# Fitting a helical minibinder to a histidine kinase domain

A histidine sits partway along a leucine-rich helix of the target, a signal transduction histidine kinase dimerisation/phosphoacceptor domain-containing protein from an Actinomycetes bacterium. The binder designed against it is a helical miniprotein of 63 residues.

Target sequence: MSENRPSGPDEQALIVLGRLTQGALHEIANPLLALNGCAELALADAEQGQKLRSRLEIVQQTGQEITEIVRALQGFVRLQHEDAAQLSLADAAESAAALVRRVVPLADERVSVRVVDEPKVHARPATVASLLAGLLLDALAAGGHDPVEIVVAREGGHAVAAVTGGGELRLEAAG

Starting binder: MSLKERAKERLKRLIKEKNFMGAVRAMDEYVSEASEEGPEEKREAPDLIDEMLDEFLEEFLGV

A model of the two together, with the target as the first chain:
């Protein structure tokens, strides 16, 4: 498939949404299989009066994991309705990292944010979230098993979020 | 039927049937298809996904 660069905010957001949706699919599959298995065992336990409570607690915990993945994706989508505002780039990077950790396999310990400065930008939250999530997704796809660190700093008149060994997002600083 | 209308009908059916894996697959397919369409289809996609995620959660949580 040829590599296309998005030409506008709508295209970038949709490309990132597609990648996050595919990640969510992969991350939901194992919990759903486990949920079905635990439900079958709980039904058998109810007939025999054994460890029913313990198995139902596992079903509840597993359902919560799926719910959290779905809500993370929905939170990203809902940013489309927020107007441009003054945003902390460091906070946006933390939010993008948290989102990517929920939808990329084995990302829990791979993705970190290092905050050198806390620059502000004036932008739509959806635009910043999409660009940051895209940087992290690109780095995770390229890096094998290596850690992915995104470093947030102010460089002169710019707010910069840079992935070590990868790309960067550079915006005019608001303050 | 438009891409959005077809996707919506399919997603509502999968969610109602409690086929949650199928629903997430259909969302992924819809987003991919919308990315190859014009500006209107691209703008519509996040809103339909939001709406369908609401229905997903309602059905999954039993509310």
């Amino acid at each position: 498939m040829s590599e296309n660069r998005p030409s506008g905010p709508d295209e970038q957001a949709l490309i990132v949404l597609g990648r996050l949706t595919q990640g969510a699919l992969h991350e939901i599959a194992n919990p759903l299989l486990a949920l079905n298995g635990c439900a079958e065992l709980a039904l058998a336990d109810a007939e025999q009066g054994q460890k029913l409570r313990s198995r139902l607690e596992i079903v509840q915990q597993t359902g919560q994991e799926i719910t959290e993945i779905v809500r993370a994706l929905q939170g990203f989508v809902r940013l489309q309705h927020e107007d441009a505002a003054q945003l902390s780039l460091a906070d946006a990077a933390e939010s993008a990292a948290a989102l990517v950790r929920r939808v990329v396999p084995l990302a829990d310990e791979r993705v970190s944010v290092r905050v050198v400065d806390e620059p502000k930008v004036h932008a739509r939250p959806a635009t910043v979230a999409s660009l940051l999530a895209g940087l992290l997704l690109d780095a995770l796809a390229a890096g094998g098993h290596d850690p992915v660190e995104i470093v947030v700093a102010r460089e002169g008149g710019h707010a910069v979020a840079a992935v070590t060994g990868g790309g960067e997002l550079r915006l005019e600083a608001a303050g | 039927m438009s891409l959005k209308e077809r996707a919506k009908e399919r997603l509502k059916r999968l969610i109602k049937e409690k086929n949650f894996m199928g629903a997430v697959r259909a969302m992924d397919e819809y987003v991919s298809e919308a990315s190859e369409e014009g500006p209107e289809e691209k703008r519509e996609a996040p809103d339909l996904i939001d709406e369908m995620l609401d229905e997903f959660l309602e059905e999954f949580l039993g509310v």

Every structure and outcome here is a computed prediction, and none comes from an assay. Each mutant is made from the best design so far, the running best, and is compared with it. Mutations are always in the binder.

## 1. Lys42→Leu

Lys42 lies in the binder's third helix. Its contacts are unknown, because the starting design has no reliably modelled position on the target.

The Lys42→Leu mutation boosts predicted affinity, and the mutant becomes the running best. Leu42 packs against target Leu14, a greasy partner that probably suits it better than a charged lysine.

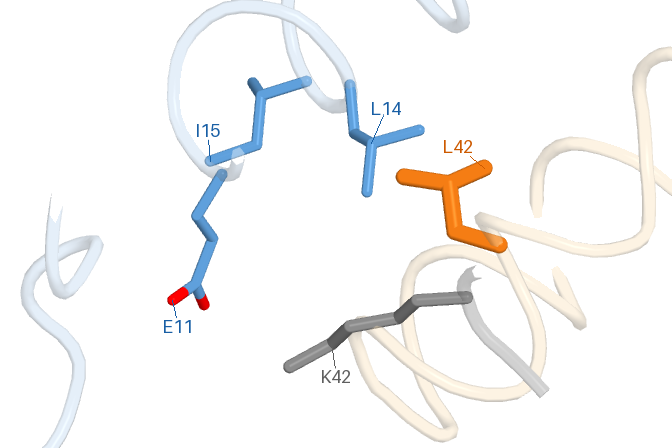
Lys42→Leu near Glu11, Leu14 and Ile15, with the old side chain gray, the new one orange and target residues blue. Throughout, dashed lines are the polar contacts of just the one model drawn; the discussion ignores those that don't recur across predictions.

## 2. Asp50→Glu

Asp50, in helix 3, hydrogen-bonds to target Gln74 through both side chain and backbone. It also packs against target Val77 and Arg78, forming a salt bridge with the arginine.

With Asp50→Glu, the binder is predicted to grip the target worse, so the mutation is set aside. Glu50 keeps Arg78 and bonds to target His81, but leaves Gln74 and Val77. In this setting, the exchange apparently costs more than it returns, despite added contacts elsewhere.

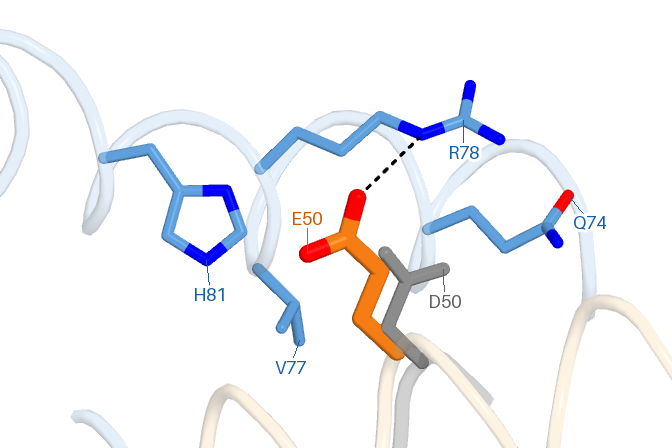
Asp50→Glu with target Gln74, Val77, Arg78 and His81.

## 3. Ser35→Glu

Ser35, in helix 2, makes no lasting contact with the target.

The binder bearing Ser35→Glu is expected to stick about as well as the running best, and serine stays. Glu35 only grazes target Gly18, Arg19 and Gln22, forming no salt bridge with the arginine.

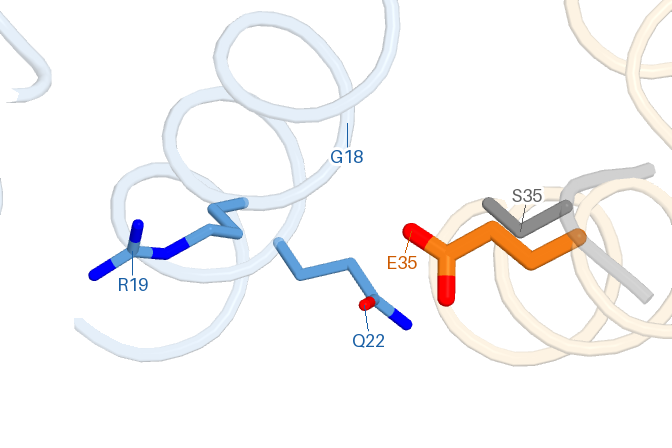
Ser35→Glu with target Gly18, Arg19 and Gln22.

## 4. Met21→Glu

Met21, in helix 2, rests on target Ala29 and Leu32.

The mutation spares predicted affinity and is not kept. Glu21 still leans on Leu32 and hydrogen-bonds to target Asn36, which may offset the lost contact with Ala29.

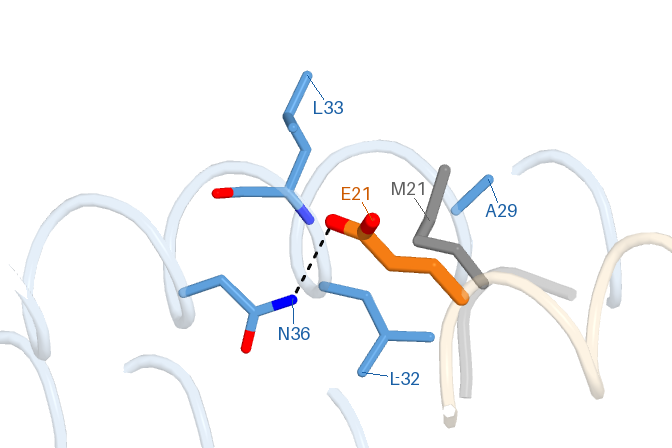
Met21→Glu with target Ala29, Leu32, Leu33 and Asn36.

## 5. Ser32→Ala

Ser32, in helix 2, hydrogen-bonds to target Gln22.

With Ser32→Ala, the modelled grip is about the same, and the running best stands. Ala32 merely brushes Gln22, while binder Met21 picks up target Leu33. The serine's bond seems dispensable, perhaps because water can replace it.

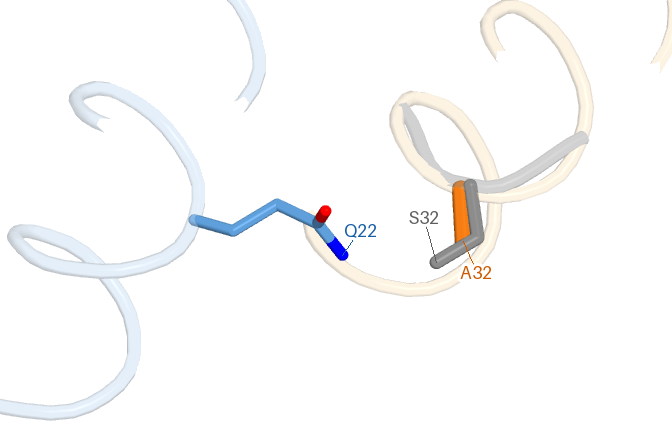
Ser32→Ala beside target Gln22.

## 6. Asp28→His

Asp28, in helix 2, hydrogen-bonds to target Gln22 and His26, and has a backbone-mediated bond to Gln22 as well.

The binder bearing Asp28→His is predicted to stick worse than the running best and is dropped. Its placement on the target becomes uncertain, so new contacts cannot be read. A rigid ring may fit poorly between the helices.

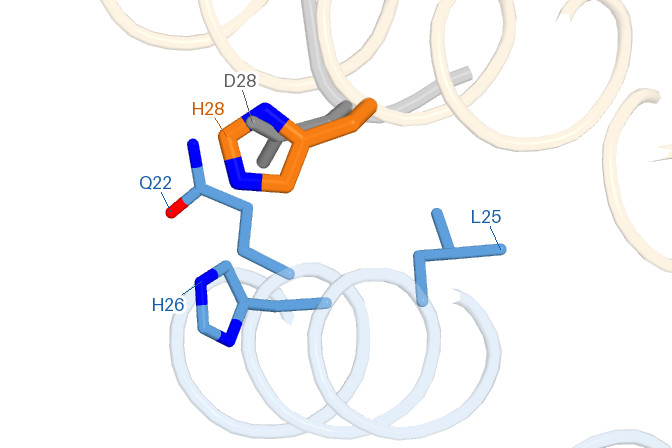
Asp28→His with target Gln22, Leu25 and His26.

## 7. Asp28→Val

The same aspartate, partner to target Gln22 and His26, now gives way to a nonpolar residue.

The mutation severely compromises predicted affinity and is discarded. No dependable complex emerges. Valine branches next to the backbone, favors helices only weakly and has no polar tip, any of which could matter here.

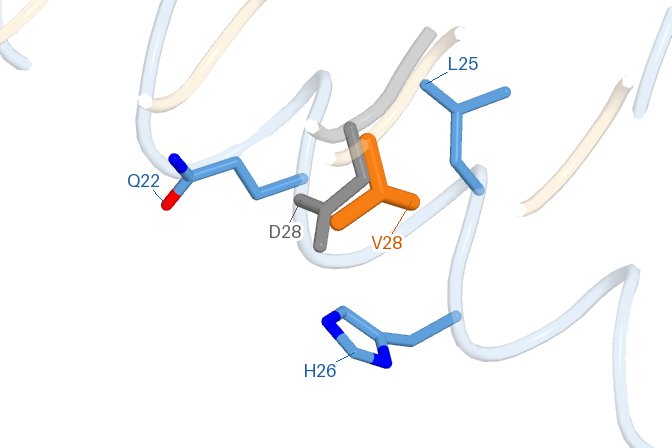
Asp28→Val with target Gln22, Leu25 and His26.

## 8. Met21→Phe

An aromatic ring replaces the methionine that lies against target Ala29 and Leu32.

With Met21→Phe, the binder is expected to grip about the same, so methionine remains. Phe21 packs on target Ala29 and Leu33, while binder Val24 gains target Leu32. Since both glutamate and phenylalanine fit, position 21 probably occupies a forgiving rim of the interface.

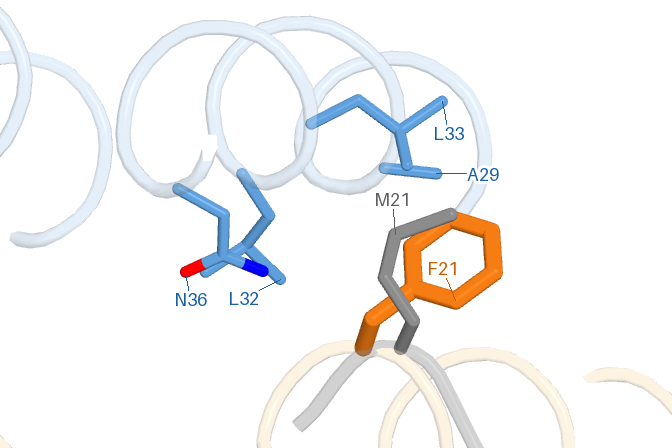
Met21→Phe with target Ala29, Leu32, Leu33 and Asn36.

## 9. Asp28→Gln

Asp28, with its bonds to target Gln22 and His26, is exchanged for a longer, neutral amide.

This mutant is predicted to stick about as well as the running best and is not adopted. Gln28 retains the backbone bond to Gln22 and packs against target Leu25, but the aspartate's side-chain bonds disappear, as does the bond from binder Ser32. Neither the charge nor those bonds appear essential. Histidine and valine may instead suffer from their shapes, which a flexible glutamine avoids.

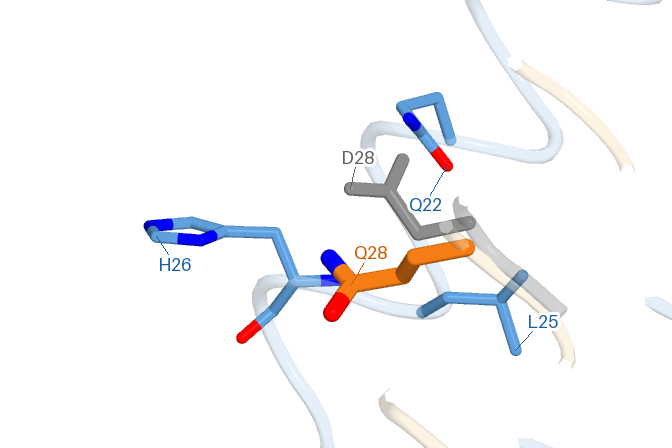
Asp28→Gln with target Gln22, Leu25 and His26.

## 10. Phe20→Tyr

Phe20, in helix 2, packs against target Leu32.

The mutation leaves predicted affinity essentially intact and is not carried forward. Tyr20 makes the same contact, suggesting that the ring does the work and the hydroxyl adds little.

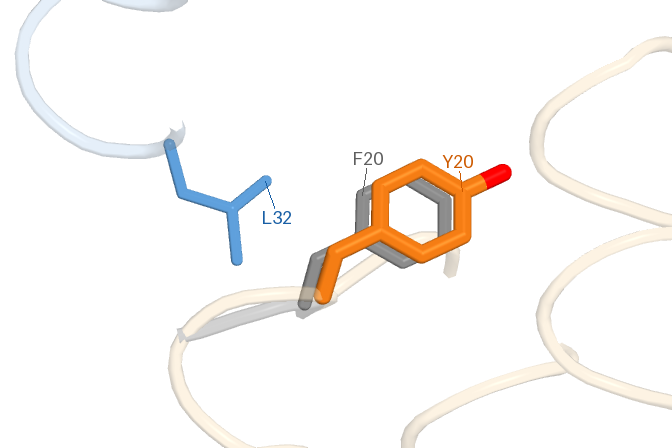
Phe20→Tyr beside target Leu32.

## 11. Leu53→Asn

Leu53, in helix 3, nestles among target Val70, Leu73 and Gln74.

With Leu53→Asn, the predicted grip is far worse, and leucine is retained. The mutant finds no convincing position on the target. Asparagine is close to leucine in size, but burying its amide against valine and leucine would probably strip away water without supplying replacement bonds.

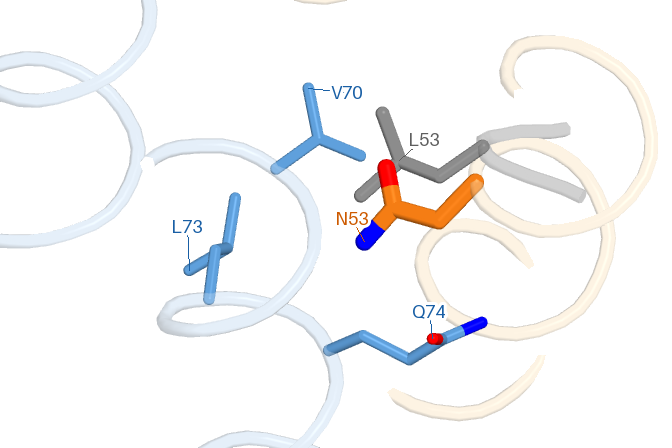
Leu53→Asn with target Val70, Leu73 and Gln74.

## 12. Arg43→Lys

Arg43, in helix 3, lies against target Leu14.

The binder bearing Arg43→Lys is expected to stick much as the running best does, and arginine stays. Lys43 also packs on Leu14, and binder Met21 gains target Leu33. Either basic residue can presumably offer its hydrocarbon stem.

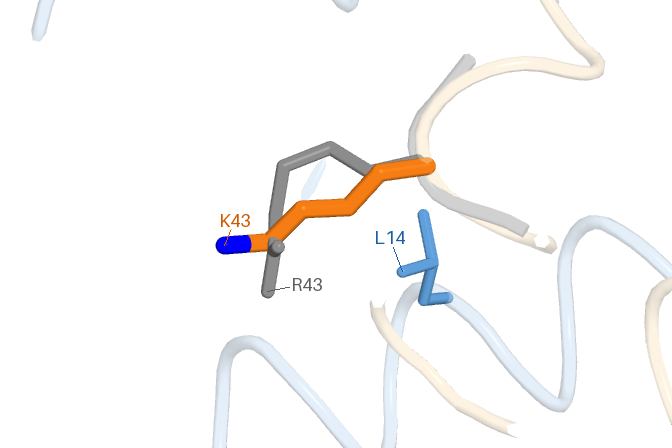
Arg43→Lys beside target Leu14.

## 13. Asp54→Asn

Asp54, in helix 3, hydrogen-bonds to target Gln74 and forms a salt bridge with target Arg78.

The mutation spares computed affinity, leaving the running best unchanged. Asn54 hydrogen-bonds to both partners. A neutral bond seems sufficient, perhaps because binder Asp50 already offers Arg78 a negative charge.

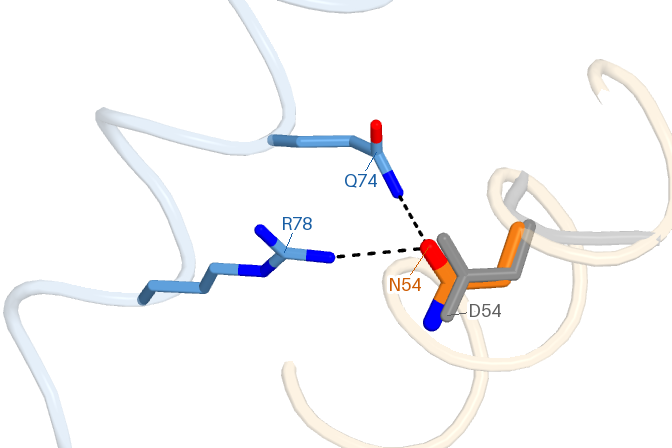
Asp54→Asn with target Gln74 and Arg78.

## 14. Leu61→Glu

Leu61, near the end of helix 3, makes only glancing contact with target Thr67 and Arg71.

With Leu61→Glu, the binder is predicted to grip better, and this mutant becomes the running best. Glu61 forms a salt bridge with Arg71. Elsewhere, binder Met21 gains target Leu33 and binder Ile49 loses target Thr21. The likely benefit comes from replacing an underused hydrophobic side chain with a charge that complements its neighbor.

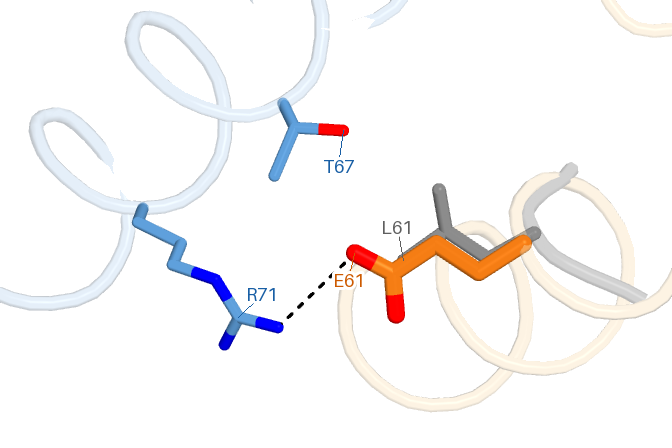
Leu61→Glu with target Thr67 and Arg71.

## 15. Val31→Ala

Val31, in helix 2, packs on target Gly18 and Gln22.

The binder bearing Val31→Ala is predicted to stick far worse than the running best and is rejected. Its docking is no longer well defined. Glycine leaves a hollow on a helix surface, and alanine is probably too small to fill the space that valine occupies.

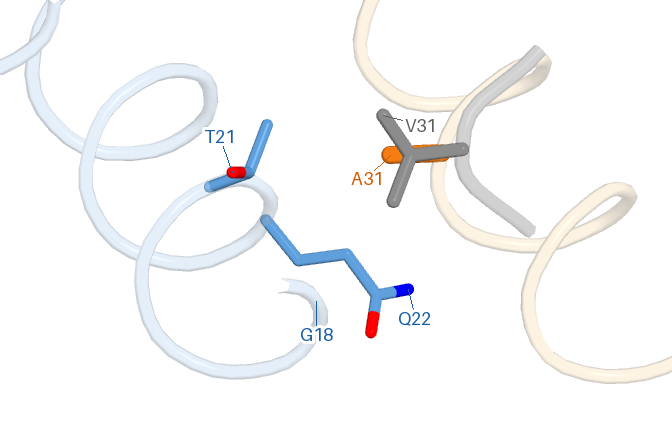
Val31→Ala with target Gly18, Thr21 and Gln22.

## 16. Val24→Asp

Val24, in helix 2, sits against target Leu25 and Ile28.

The mutation sharply compromises predicted affinity and is not kept. No trustworthy arrangement of the two proteins results. A carboxylate among these hydrocarbon side chains would likely be costly to bury.

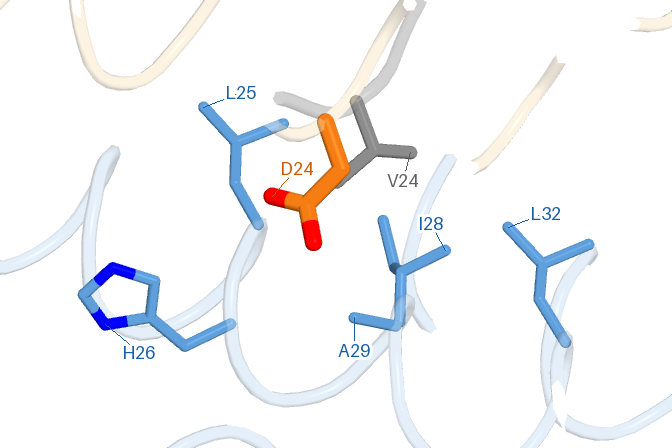
Val24→Asp, overlaid on the earlier design's pose, with target Leu25, His26, Ile28, Ala29 and Leu32.

## 17. Asp50→Pro

In the running best, Asp50 bonds to target Gln74 through side chain and backbone, and both packs and pairs with target Arg78.

With Asp50→Pro, the expected grip is far worse, and the mutation is discarded. The complex cannot be modelled with confidence. Proline removes the charge and, lacking a backbone amide hydrogen, probably also distorts helix 3.

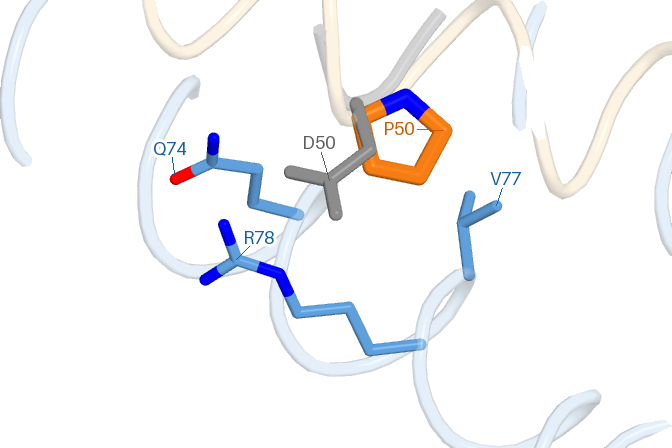
Asp50→Pro with target Gln74, Val77 and Arg78.

## 18. Phe20→Ile

Phe20, whose ring meets target Leu32, is replaced by a branched aliphatic residue.

This mutant is predicted to stick far worse than the running best, so phenylalanine stays. It has no clear binding orientation. Given that tyrosine is tolerated, the position seems to need a ring's reach or flatness, either at the interface or within the binder's own fold.

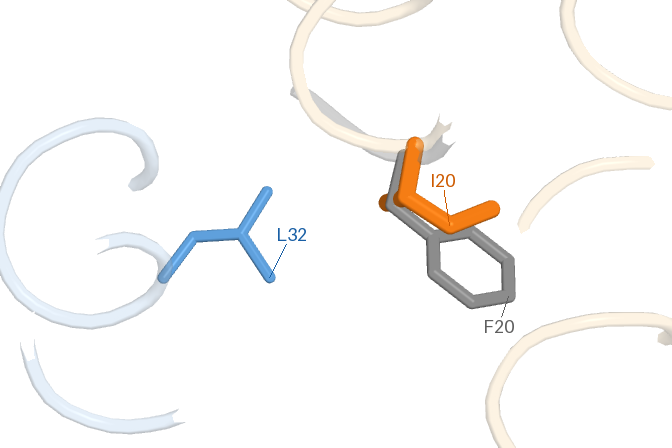
Phe20→Ile beside target Leu32.

## 19. Asp50→Glu

Asp50, still engaging target Gln74 and Arg78, is again lengthened to glutamate, this time in a binder carrying Glu61.

The mutation greatly boosts predicted affinity, giving a new running best. Glu50 leaves Gln74, keeps the Arg78 salt bridge, packs on target Val77, Arg78 and His81, and hydrogen-bonds to target Gln80 and His81. Binder Val24, Val31 and Pro46 gain target Leu32, Thr21 and Leu14, respectively. Meanwhile, binder Pro46 loses target Gln80, and binder Asp47 loses its bond to target His81.

Only Leu61→Glu distinguishes this mutant from the second, where the same mutation lowers predicted affinity. The Glu61 salt bridge may seat helix 3 so that the longer side chain fits better, although the contacts alone do not establish this.

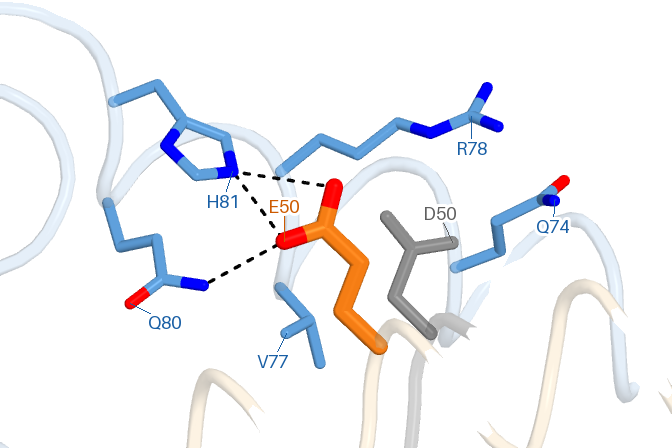
Asp50→Glu with target Gln74, Val77, Arg78, Gln80 and His81.

## What the target wants

The best design overall carries Lys42→Leu/Asp50→Glu/Leu61→Glu. It is predicted to bind far better than the starting design, with a confidently modelled interface.

Final binder: MSLKERAKERLKRLIKEKNFMGAVRAMDEYVSEASEEGPEELREAPDLIEEMLDEFLEEFEGV

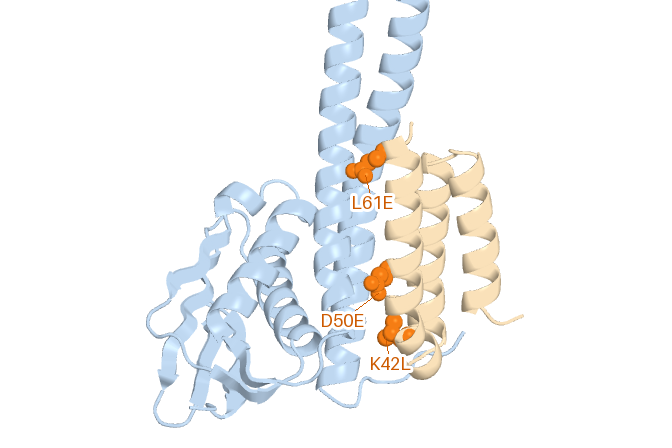
The final complex, with the target pale blue, the binder pale orange and side chains that differ from the start as orange spheres.

The predictions favor a binder that covers the target's nonpolar helical surfaces closely. In binder helix 2, that means an aromatic ring at position 20 for target Leu32, a hydrophobic residue at 24 for target Leu25, and valine's bulk at 31 over target Gly18. In helix 3, it means leucine at 42 against target Leu14 and Ile15, and leucine at 53 against target Val70 and Leu73. Binder Phe56, Leu57 and Phe60 extend this packing, though their importance is untested.

Along the polar border, the predictions favor glutamate at binder position 61 for target Arg71 and, with that in place, glutamate at 50 for target Arg78, Gln80 and His81. Position 28 accepts aspartate or glutamine opposite target Gln22. Positions 21, 32, 35, 43 and 54 tolerate the substitutions tried, and a hydrogen bond gained or lost there makes little predicted difference.

The changes to avoid, on these predictions, are polar or charged residues at binder positions 24 and 53, a smaller side chain at 31, isoleucine at 20, histidine or valine at 28, and proline at 50 within the helix.